The target was an EfeO-type cupredoxin-like domain-containing protein from Kribbella, possibly represented here by a single domain. Its binding site lay across several β-strands and adjoining loops, where charged side chains were interspersed with hydrophobic ones.

Target sequence: MATGVVVVGSTPASAHKAGHVSVKSSLKVRPPLLKRPRVRCHESGAIVVITLRNRSRTALHFEVRLSAGEYQEALPVMLLPRGTDSVEFHGVPDGSYLTEVLNDVGEYVADRRFRVSCNAAPAPADHRRTES

The starting binder was an antibody Fv with heavy and light variable domains: VH: EVQLQESGPSLVKPSQTLSLTCSVTGDSITRYNWSWIRKFPGNKLEYMGYINPYGDTYYHPSLKSRISITRDTSKNQHYLQLSSVTTEDTATYYCANYGYGYWGEGTLVTVSA VL: DIVLTQSPATLSVTPGDSVSLSCRASQSVKQMLHWYQQKSHESPRLLIKYASILVSGIPSRFSGSGSGTDFTLSINSVETEDFGMYFCQQSLRFPYTFGGGTKLEIK

Modelled complex:
């Protein structure tokens, strides 16, 4: 039995043609400024403060991730237009860290490497948002 | 306009290695974290692992001895390898950027003797 | 691992009904809880991120609330296109985990 395909005329294939846009609406949002992480040592693990500045004129949401080896924690942050704010990771064990900043479509928009060298016992990070 | 397409075999024999490719168009794979997620029969989802822009990988502990996620930035592709498969690895496999906006269509992989 | 428990497993409704789906975490995930919809033969579609933030392009009849361990997805006046599976997912601590899903089906 042959497989029949009935093509109803006037239904175009979903191959997306380059659209007509007389005004380019795909403005790239400036990436945030990721400041140098600040580390404070405490007996239950380090406190790591990650500060971002939104260089855009719109409020933006970001996810800040902190990872070393298999350790990973993440915190969201919303930044007002041109605003600065921080997130705090608590109980951070010693290690060589990558800070990653993702925007609200998962694009990787900033990063920094840093070290925690406090000799603090490892503990799950305990989050606290700071405002500046 | 990032688009993802999984490719690889749909049937794998027990004890073999499952190998899948995620081909990415519309942007460089070095701009995102890239994940593999699978959906078992019965609608159970498992986050298998991901690879970040530096090539660091993070794997589900239950898979750590059998899984490898790698990439080739010149081909704009990332890969899943899962060794020593059993019938319990039968699932639909998805590549995605970490949870936010770009998912592949998924590919069913059946592990059958 | 952080276990996410969704209830009910199945919810049978008539279009026009308003519904709430529950996701409970075994330990606090703060606001790092996301909701997905998956219809038959489709990829998951992100609806709500960070517990309460509606994704661009998602209808406003969807909303999310909660923090810590108890989370709710609400659909105000269910439409026929809303039937399918709904999953919660946490991203606070690796391995990231999904709930078992709630099937929203027509009564």
């Amino acid at each position: 039995m042959a497989t029949g395909v009935v093509v109803v005329g006037s239904t175009p294939a979903s191959a997306h043609k380059a659209g007509h846009v007389s005004v380019k609406s795909s403005l790239k949002v400036r990436p945030p400024l990721l400041k140098r992480p600040r580390v404070r040592c405490h007996e239950s693990g380090a406190i790591v403060v990650i500060t971002l500045r939104n260089r855009s004129r719109t409020a933006l949401h970001f996810e800040v991730r902190l990872s070393a080896g298999e350790y990973q924690e993440a915190l969201p942050v919303m930044l007002l237009p041109r605003g600065t704010d921080s997130v705090e990771f608590h109980g951070v064990p010693d290690g060589s860290y990558l800070t990653e900043v993702l925007n609200d479509v998962g694009e990787y928009v900033a990063d920094r490497r840093f070290r925690v060298s406090c000799n603090a016992a490892p503990a799950p990070a305990d989050h606290r948002r700071t405002e500046s | 306009e990032v688009q993802l397409q999984e490719s690889g075999p749909s049937l794998v024999k027990p004890s073999q290695t499952l190998s899948l490719t995620c081909s990415v168009t519309g942007d460089s794979i070095t701009r995102y974290n890239w994940s593999w997620i699978r959906k078992f029969p019965g609608n159970k989802l498992e986050y298998m692992g991901y690879i970040n822009p530096y090539g660091d990988t993070y794997y589900h502990p239950s898979l750590k001895s059998r899984i490898s996620i790698t990439r080739d930035t010149s081909k704009n592709q990332h890969y899943l390898q899962l060794s020593s498969v059993t019938t319990e690895d039968t699932a639909t496999y998805y590549c995605a950027n970490y949870g936010y906006g770009y998912w592949g269509e998924g590919t069913l992989v059946t592990v059958s003797a | 691992d952080i276990v996410l428990t969704q209830s009910p497993a199945t919810l049978s409704v008539t279009p026009g009904d308003s519904v709430s789906l529950s996701c409970r975490a075994s330990q606090s995930v703060k606001q790092m809880l996301h909701w997905y919809q998956q219809k038959s033969h489709e990829s998951p579609r992100l609806l709500i991120k960070y517990a309460s933030i509606l994704v661009s392009g998602i209808p406003s009849r969807f909303s999310g609330s909660g923090s810590g361990t108890d989370f709710t997805l609400s659909i105000n006046s269910v439409e026929t296109e809303d039937f399918g599976m709904y999953f919660c997912q946490q991203s606070l601590r690796f391995p990231y985990t999904f709930g078992g899903g709630t099937k929203l089906e027509i009564k």

Residues are numbered sequentially along each chain, and binder residues are labelled heavy or light. All structures and effects on binding were computed, from a model's assessment of the interface, rather than measured.

## Trial 1: Light 91

Light Ser91→Val, in CDR-L3, scored level with the starting design, which remained the working design. Serine had only grazed target Glu63, Arg65 and Ala74, and valine grazed Ala74 alone, so the added methyl groups found little to pack against.

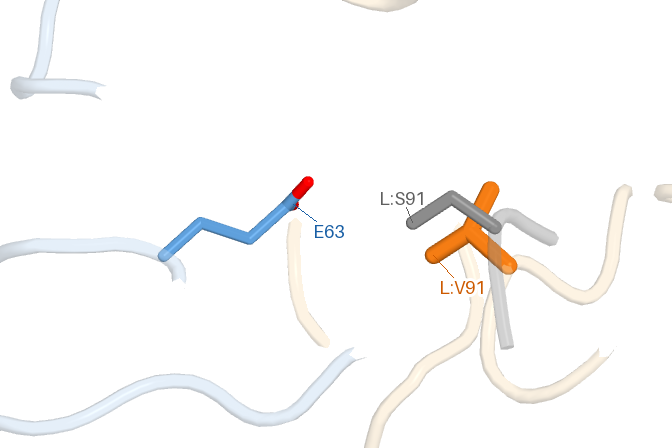
Light Ser91→Val near target Glu63, with the old side chain gray, the new one orange and the target residue blue. Throughout, dashed lines are the polar contacts of just the one model drawn; the description keeps to bonds found in a majority of the models.

## Trial 2: Light 93

The predicted effect of light Arg93→Ser, also in CDR-L3, was negative. Arginine had formed a salt bridge with target Glu73, which a short, neutral serine cannot supply. That loss was a likely cause, although the variant could not be placed reliably on the target.

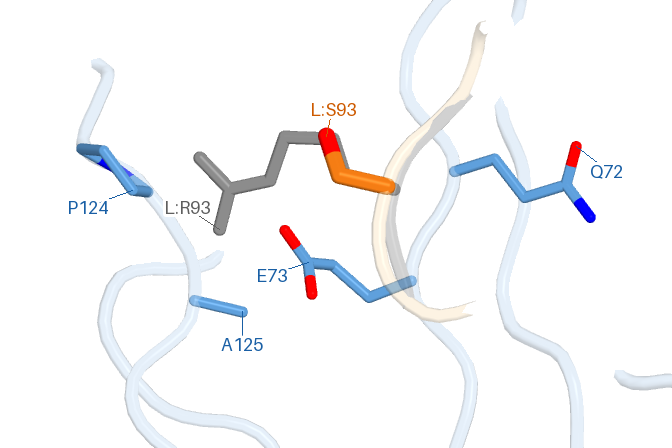
Light Arg93→Ser, overlaid on the earlier pose, with target Gln72, Glu73, Pro124 and Ala125.

## Trial 3: Light 91 and 94

Together, light Ser91→Leu and Phe94→Leu scored below the working design. Both original CDR-L3 residues had made only marginal contact, the phenylalanine with target Gln72. The variant's binding geometry was uncertain, and neither substitution could be blamed individually.

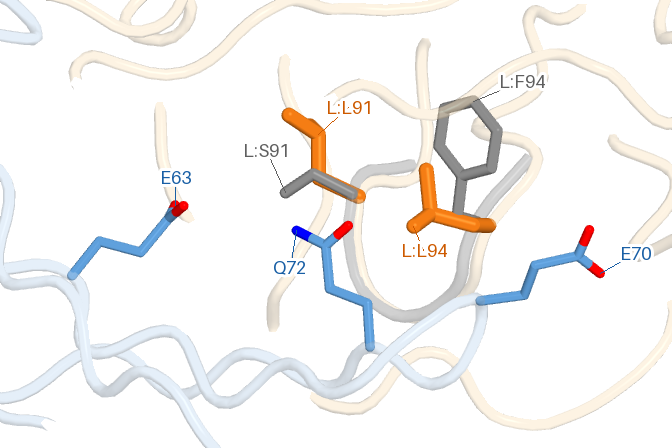
Light Ser91→Leu and Phe94→Leu, overlaid on the earlier pose, with target Glu63, Glu70 and Gln72.

## Trial 4: Heavy 53

Heavy Pro53→Tyr, in CDR-H2, was expected to hurt binding. Proline had rested against target Tyr108, but no dependable arrangement emerged for tyrosine. The larger ring may have crowded the site, or the loop may have needed proline's rigidity.

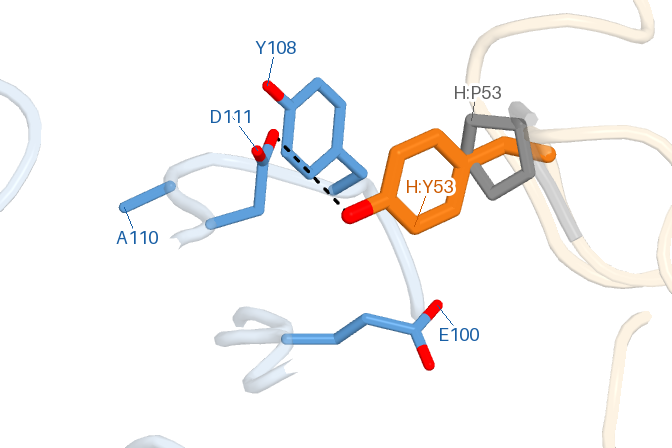
Heavy Pro53→Tyr with target Glu100, Tyr108, Ala110 and Asp111.

## Trial 5: Light 30

Light Lys30→Asn, in CDR-L1, left predicted binding about the same and was not kept. Lysine had lain against target Leu75, which the shorter asparagine scarcely reached. As the binder shifted, heavy Asn33 gained a hydrogen bond to target Tyr108 while heavy Asp56 lost its salt bridge to target Arg113, perhaps an even exchange.

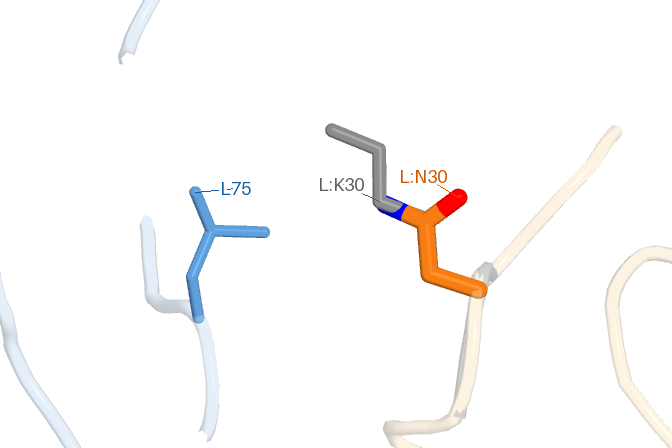
Light Lys30→Asn near target Leu75, with the old binder overlaid on the new pose.

## Trial 6: Heavy 54

With heavy Tyr54→Arg, in CDR-H2, the modelled interaction became far stronger, and the variant became the working design. Tyrosine had packed against target Leu98 and Tyr108 and hydrogen-bonded to Asp111. Arginine preserved that packing while replacing the hydrogen bond with a salt bridge.

Arginine's hydrocarbon stem and charged tip plausibly suited an acid beside a hydrophobic patch. The gain came despite nearby positive charge on target Arg113, which lost its salt bridge to heavy Asp56 as the binder moved.

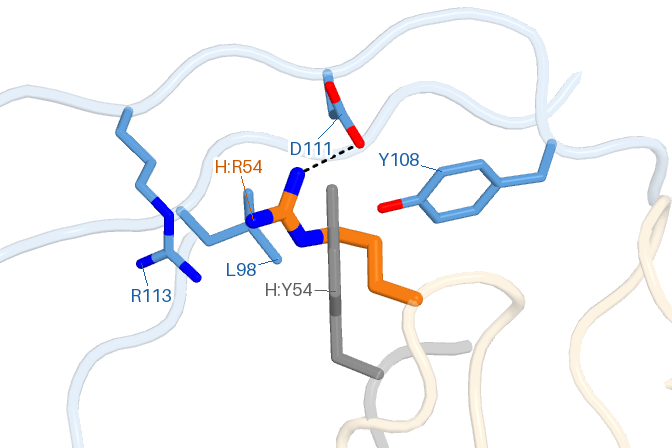
Heavy Tyr54→Arg with target Leu98, Tyr108, Asp111 and Arg113.

## Trial 7: Heavy 33

Heavy Asn33→Ile, in CDR-H1, scored above the working design and was carried forward alongside heavy Arg54. Asparagine had only skimmed the surface, whereas isoleucine packed against target Arg65, Leu102 and Tyr108. A branched hydrophobic side chain probably filled this patch better, even though heavy Arg54 gave up its own contact with target Tyr108.

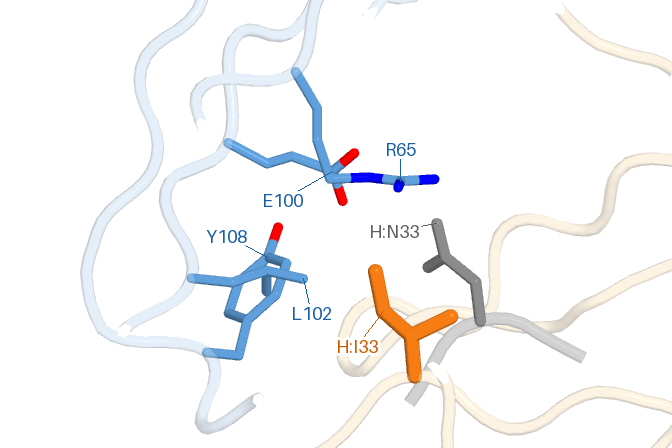
Heavy Asn33→Ile with target Arg65, Glu100, Leu102 and Tyr108.

## Trial 8: Heavy 33 and 99

Combining the reversion heavy Ile33→Asn with heavy Gly99→Ser, in CDR-H3, weakened the modelled interaction. Serine gained contact with target Gly106, but the isoleucine's packing disappeared, as did hydrogen bonds from heavy Tyr50 to target Arg65 and heavy Tyr98 to target Glu63. The preceding trial pointed to the reversion as a cause; serine's own effect remained unknown.

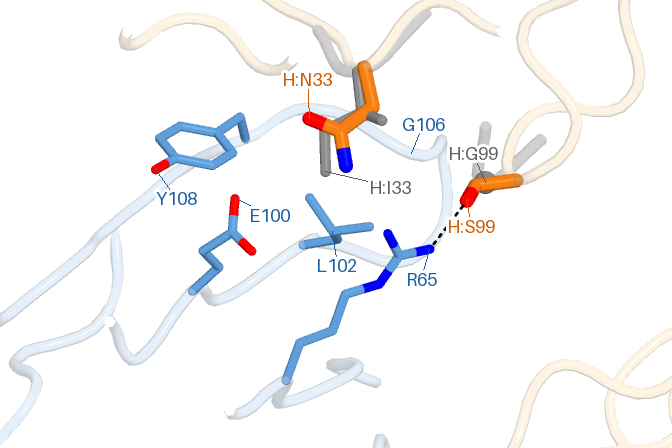
Heavy Ile33→Asn and Gly99→Ser with target Arg65, Glu100, Leu102, Gly106 and Tyr108.

## Trial 9: Heavy 54 and light 92

Heavy Arg54→Gln with light Leu92→Ile had a roughly neutral predicted effect, and neither was retained. Glutamine exchanged arginine's salt bridge for hydrogen bonds to target Asp111 and Arg113, and heavy Asp56 paired with target Arg113 again, which may have compensated. In CDR-L3, light residue 92 kept its backbone hydrogen bond to target Ala74 with either side chain.

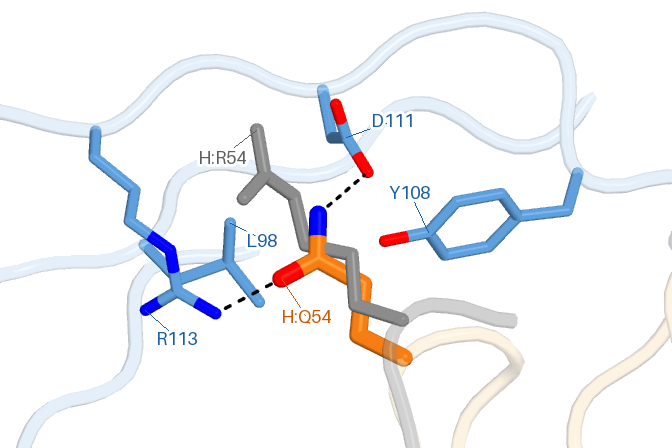
Heavy Arg54→Gln with target Leu98, Tyr108, Asp111 and Arg113.

## Trial 10: Heavy 101

Heavy Gly101→Val, in CDR-H3, was expected neither to help nor to hurt, and was set aside. Glycine had no consistent partner, while valine reached target Val7. Losses elsewhere, including contact between heavy Tyr100 and target Val105, possibly cancelled that gain.

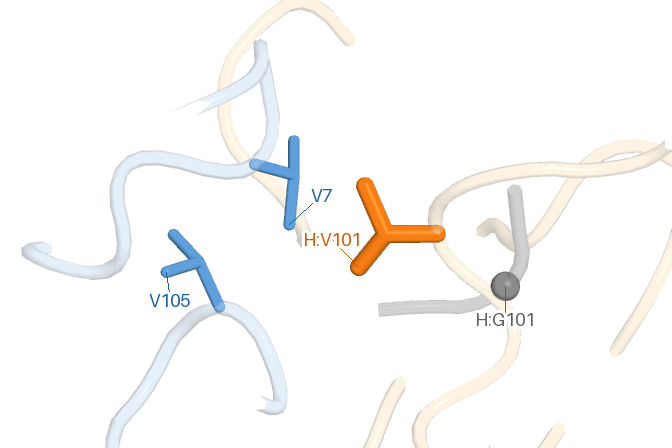
Heavy Gly101→Val near target Val7 and Val105, with the old binder overlaid on the new pose.

## Trial 11: Heavy 54

By the model, heavy Arg54→Thr made the antibody less likely to bind. Threonine touched target Tyr108 but lost arginine's contacts with Leu98 and Asp111, presumably for lack of reach. Recovery of the salt bridge between heavy Asp56 and target Arg113 did not make up the difference.

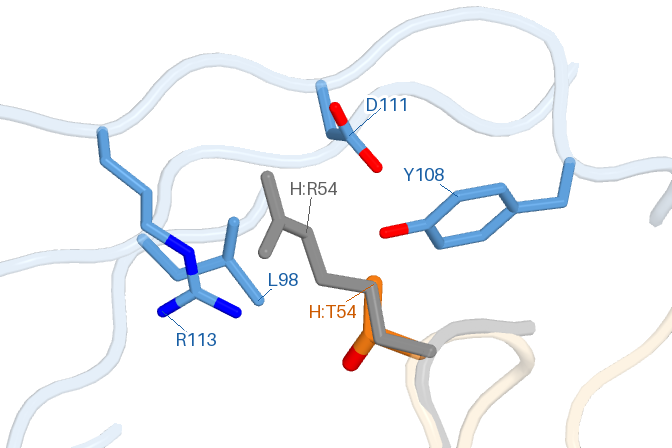
Heavy Arg54→Thr with target Leu98, Tyr108, Asp111 and Arg113.

## Trial 12: Heavy 54

Heavy Arg54→Glu scored below the working design, so arginine stayed. The charge reversal put a carboxylate beside target Asp111, probably turning attraction into repulsion, and the packing against target Leu98 was lost too.

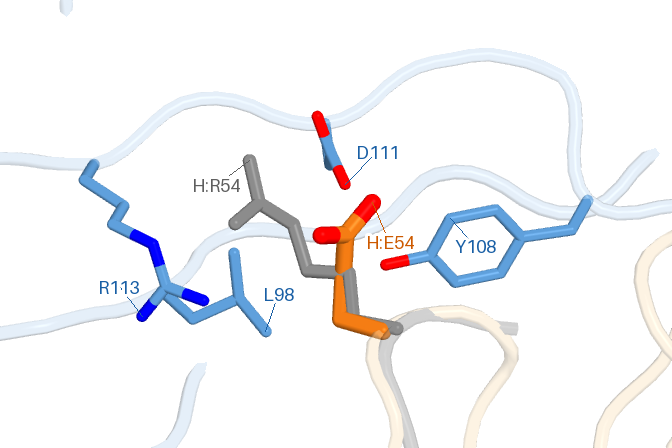
Heavy Arg54→Glu with target Leu98, Tyr108, Asp111 and Arg113.

## Trial 13: Light 92 and 94

Light Leu92→Asn and Phe94→Ala had a positive predicted effect, and both entered the working design. Asparagine kept leucine's backbone hydrogen bond to target Ala74 and added one from its side chain to the same residue's backbone. Alanine, like phenylalanine, packed against target Gln72, but also formed a backbone-to-backbone hydrogen bond with it.

CDR-L3 thus appeared to fit more closely along this target strand. In the shifted complex, heavy Tyr58 also met target Gln72, and heavy Asp56 regained target Arg113. The contributions of the two substitutions could not be separated.

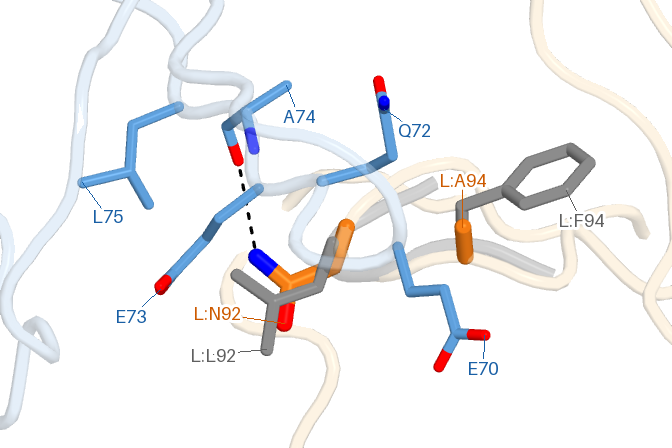
Light Leu92→Asn and Phe94→Ala with target Glu70, Gln72, Glu73, Ala74 and Leu75.

## Trial 14: Light 91

Light Ser91→Asn made little difference to predicted binding and was not adopted. Serine had brushed target Ala74; asparagine brushed Glu63 as well, but its amide found no hydrogen bond to the target.

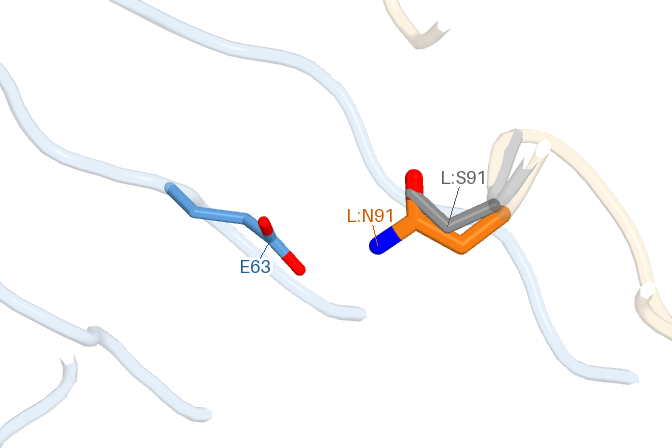
Light Ser91→Asn near target Glu63, with the old binder overlaid on the new pose.

## Trial 15: Heavy 58

Heavy Tyr58→Gln, in CDR-H2, scored on a par with the working design, which stood. The ring's packing against target Gln72 vanished, and glutamine found no stable partner. New contacts from heavy Tyr100 to target Val105 and heavy Tyr102 to target Val21 may have offset this.

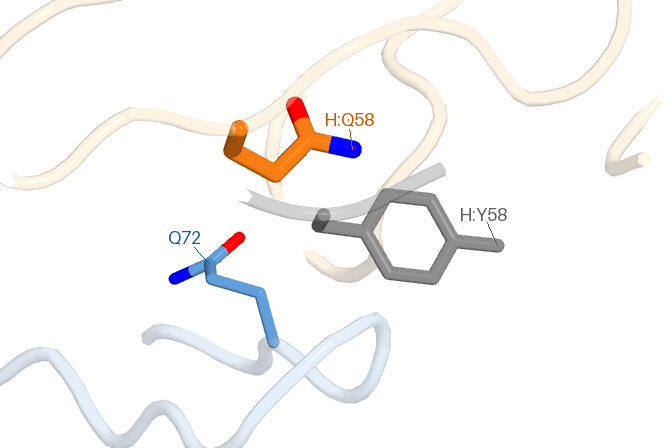
Heavy Tyr58→Gln with target Gln72.

## Trial 16: Heavy 50

After heavy Tyr50→Gln, in CDR-H2, the modelled interaction was about as strong as before, and tyrosine was retained. It had packed against and hydrogen-bonded to target Arg65 and Gln72, which glutamine hardly reached. The shifted binder gained packing at target Glu70 and Val105, but the contacts did not fully explain this tolerance.

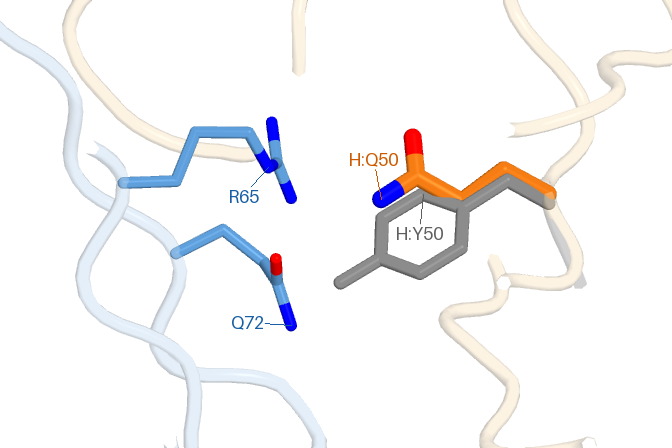
Heavy Tyr50→Gln near target Arg65 and Gln72, with the old binder overlaid on the new pose.

## Trial 17: Heavy 58

Heavy Tyr58→Trp had no appreciable predicted effect and was not kept. The larger ring lay against target Glu70 instead of Gln72, apparently trading one contact for another of similar value.

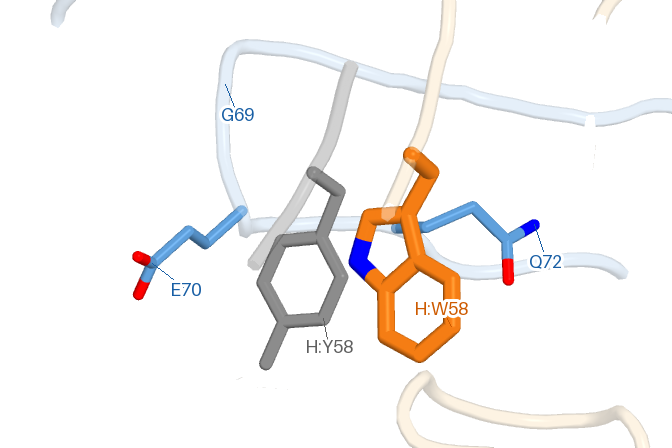
Heavy Tyr58→Trp with target Gly69, Glu70 and Gln72.

## The final design

The best design was the one from trial 13: VH: EVQLQESGPSLVKPSQTLSLTCSVTGDSITRYIWSWIRKFPGNKLEYMGYINPRGDTYYHPSLKSRISITRDTSKNQHYLQLSSVTTEDTATYYCANYGYGYWGEGTLVTVSA VL: DIVLTQSPATLSVTPGDSVSLSCRASQSVKQMLHWYQQKSHESPRLLIKYASILVSGIPSRFSGSGSGTDFTLSINSVETEDFGMYFCQQSNRAPYTFGGGTKLEIK

It carried heavy Asn33→Ile and Tyr54→Arg with light Leu92→Asn and Phe94→Ala. It scored far above the starting design, and its interface was predicted with confidence.

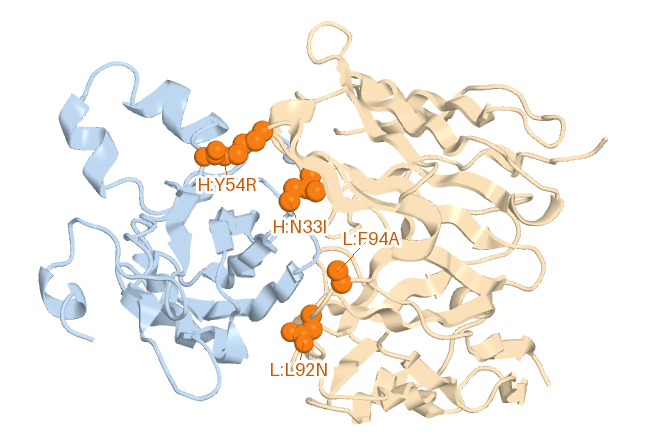
The final complex, with the target pale blue, the binder pale orange and side chains differing from the start as orange spheres.

On the heavy chain, the predictions favored a long, flexible, polar side chain at position 54 that could engage target Asp111. Arginine gave the largest gain, glutamine was comparable in a double substitution, and tyrosine, threonine and glutamate fared worse. At heavy 33, they preferred hydrophobic isoleucine to asparagine against target Arg65, Leu102 and Tyr108.

On the light chain, they favored a CDR-L3 hydrogen-bonded along target Gln72 to Ala74, with polar asparagine at 92 and small alanine at 94, as a pair, flanking an arginine at 93 that bridged to target Glu73.

The predictions argued against removing that arginine, placing an acid beside target Asp111, replacing heavy Pro53 with tyrosine, or introducing leucines at light 91 and 94 together. Light 30 and 91 and heavy 50, 58 and 101 tolerated the single substitutions tried, but offered no predicted gain.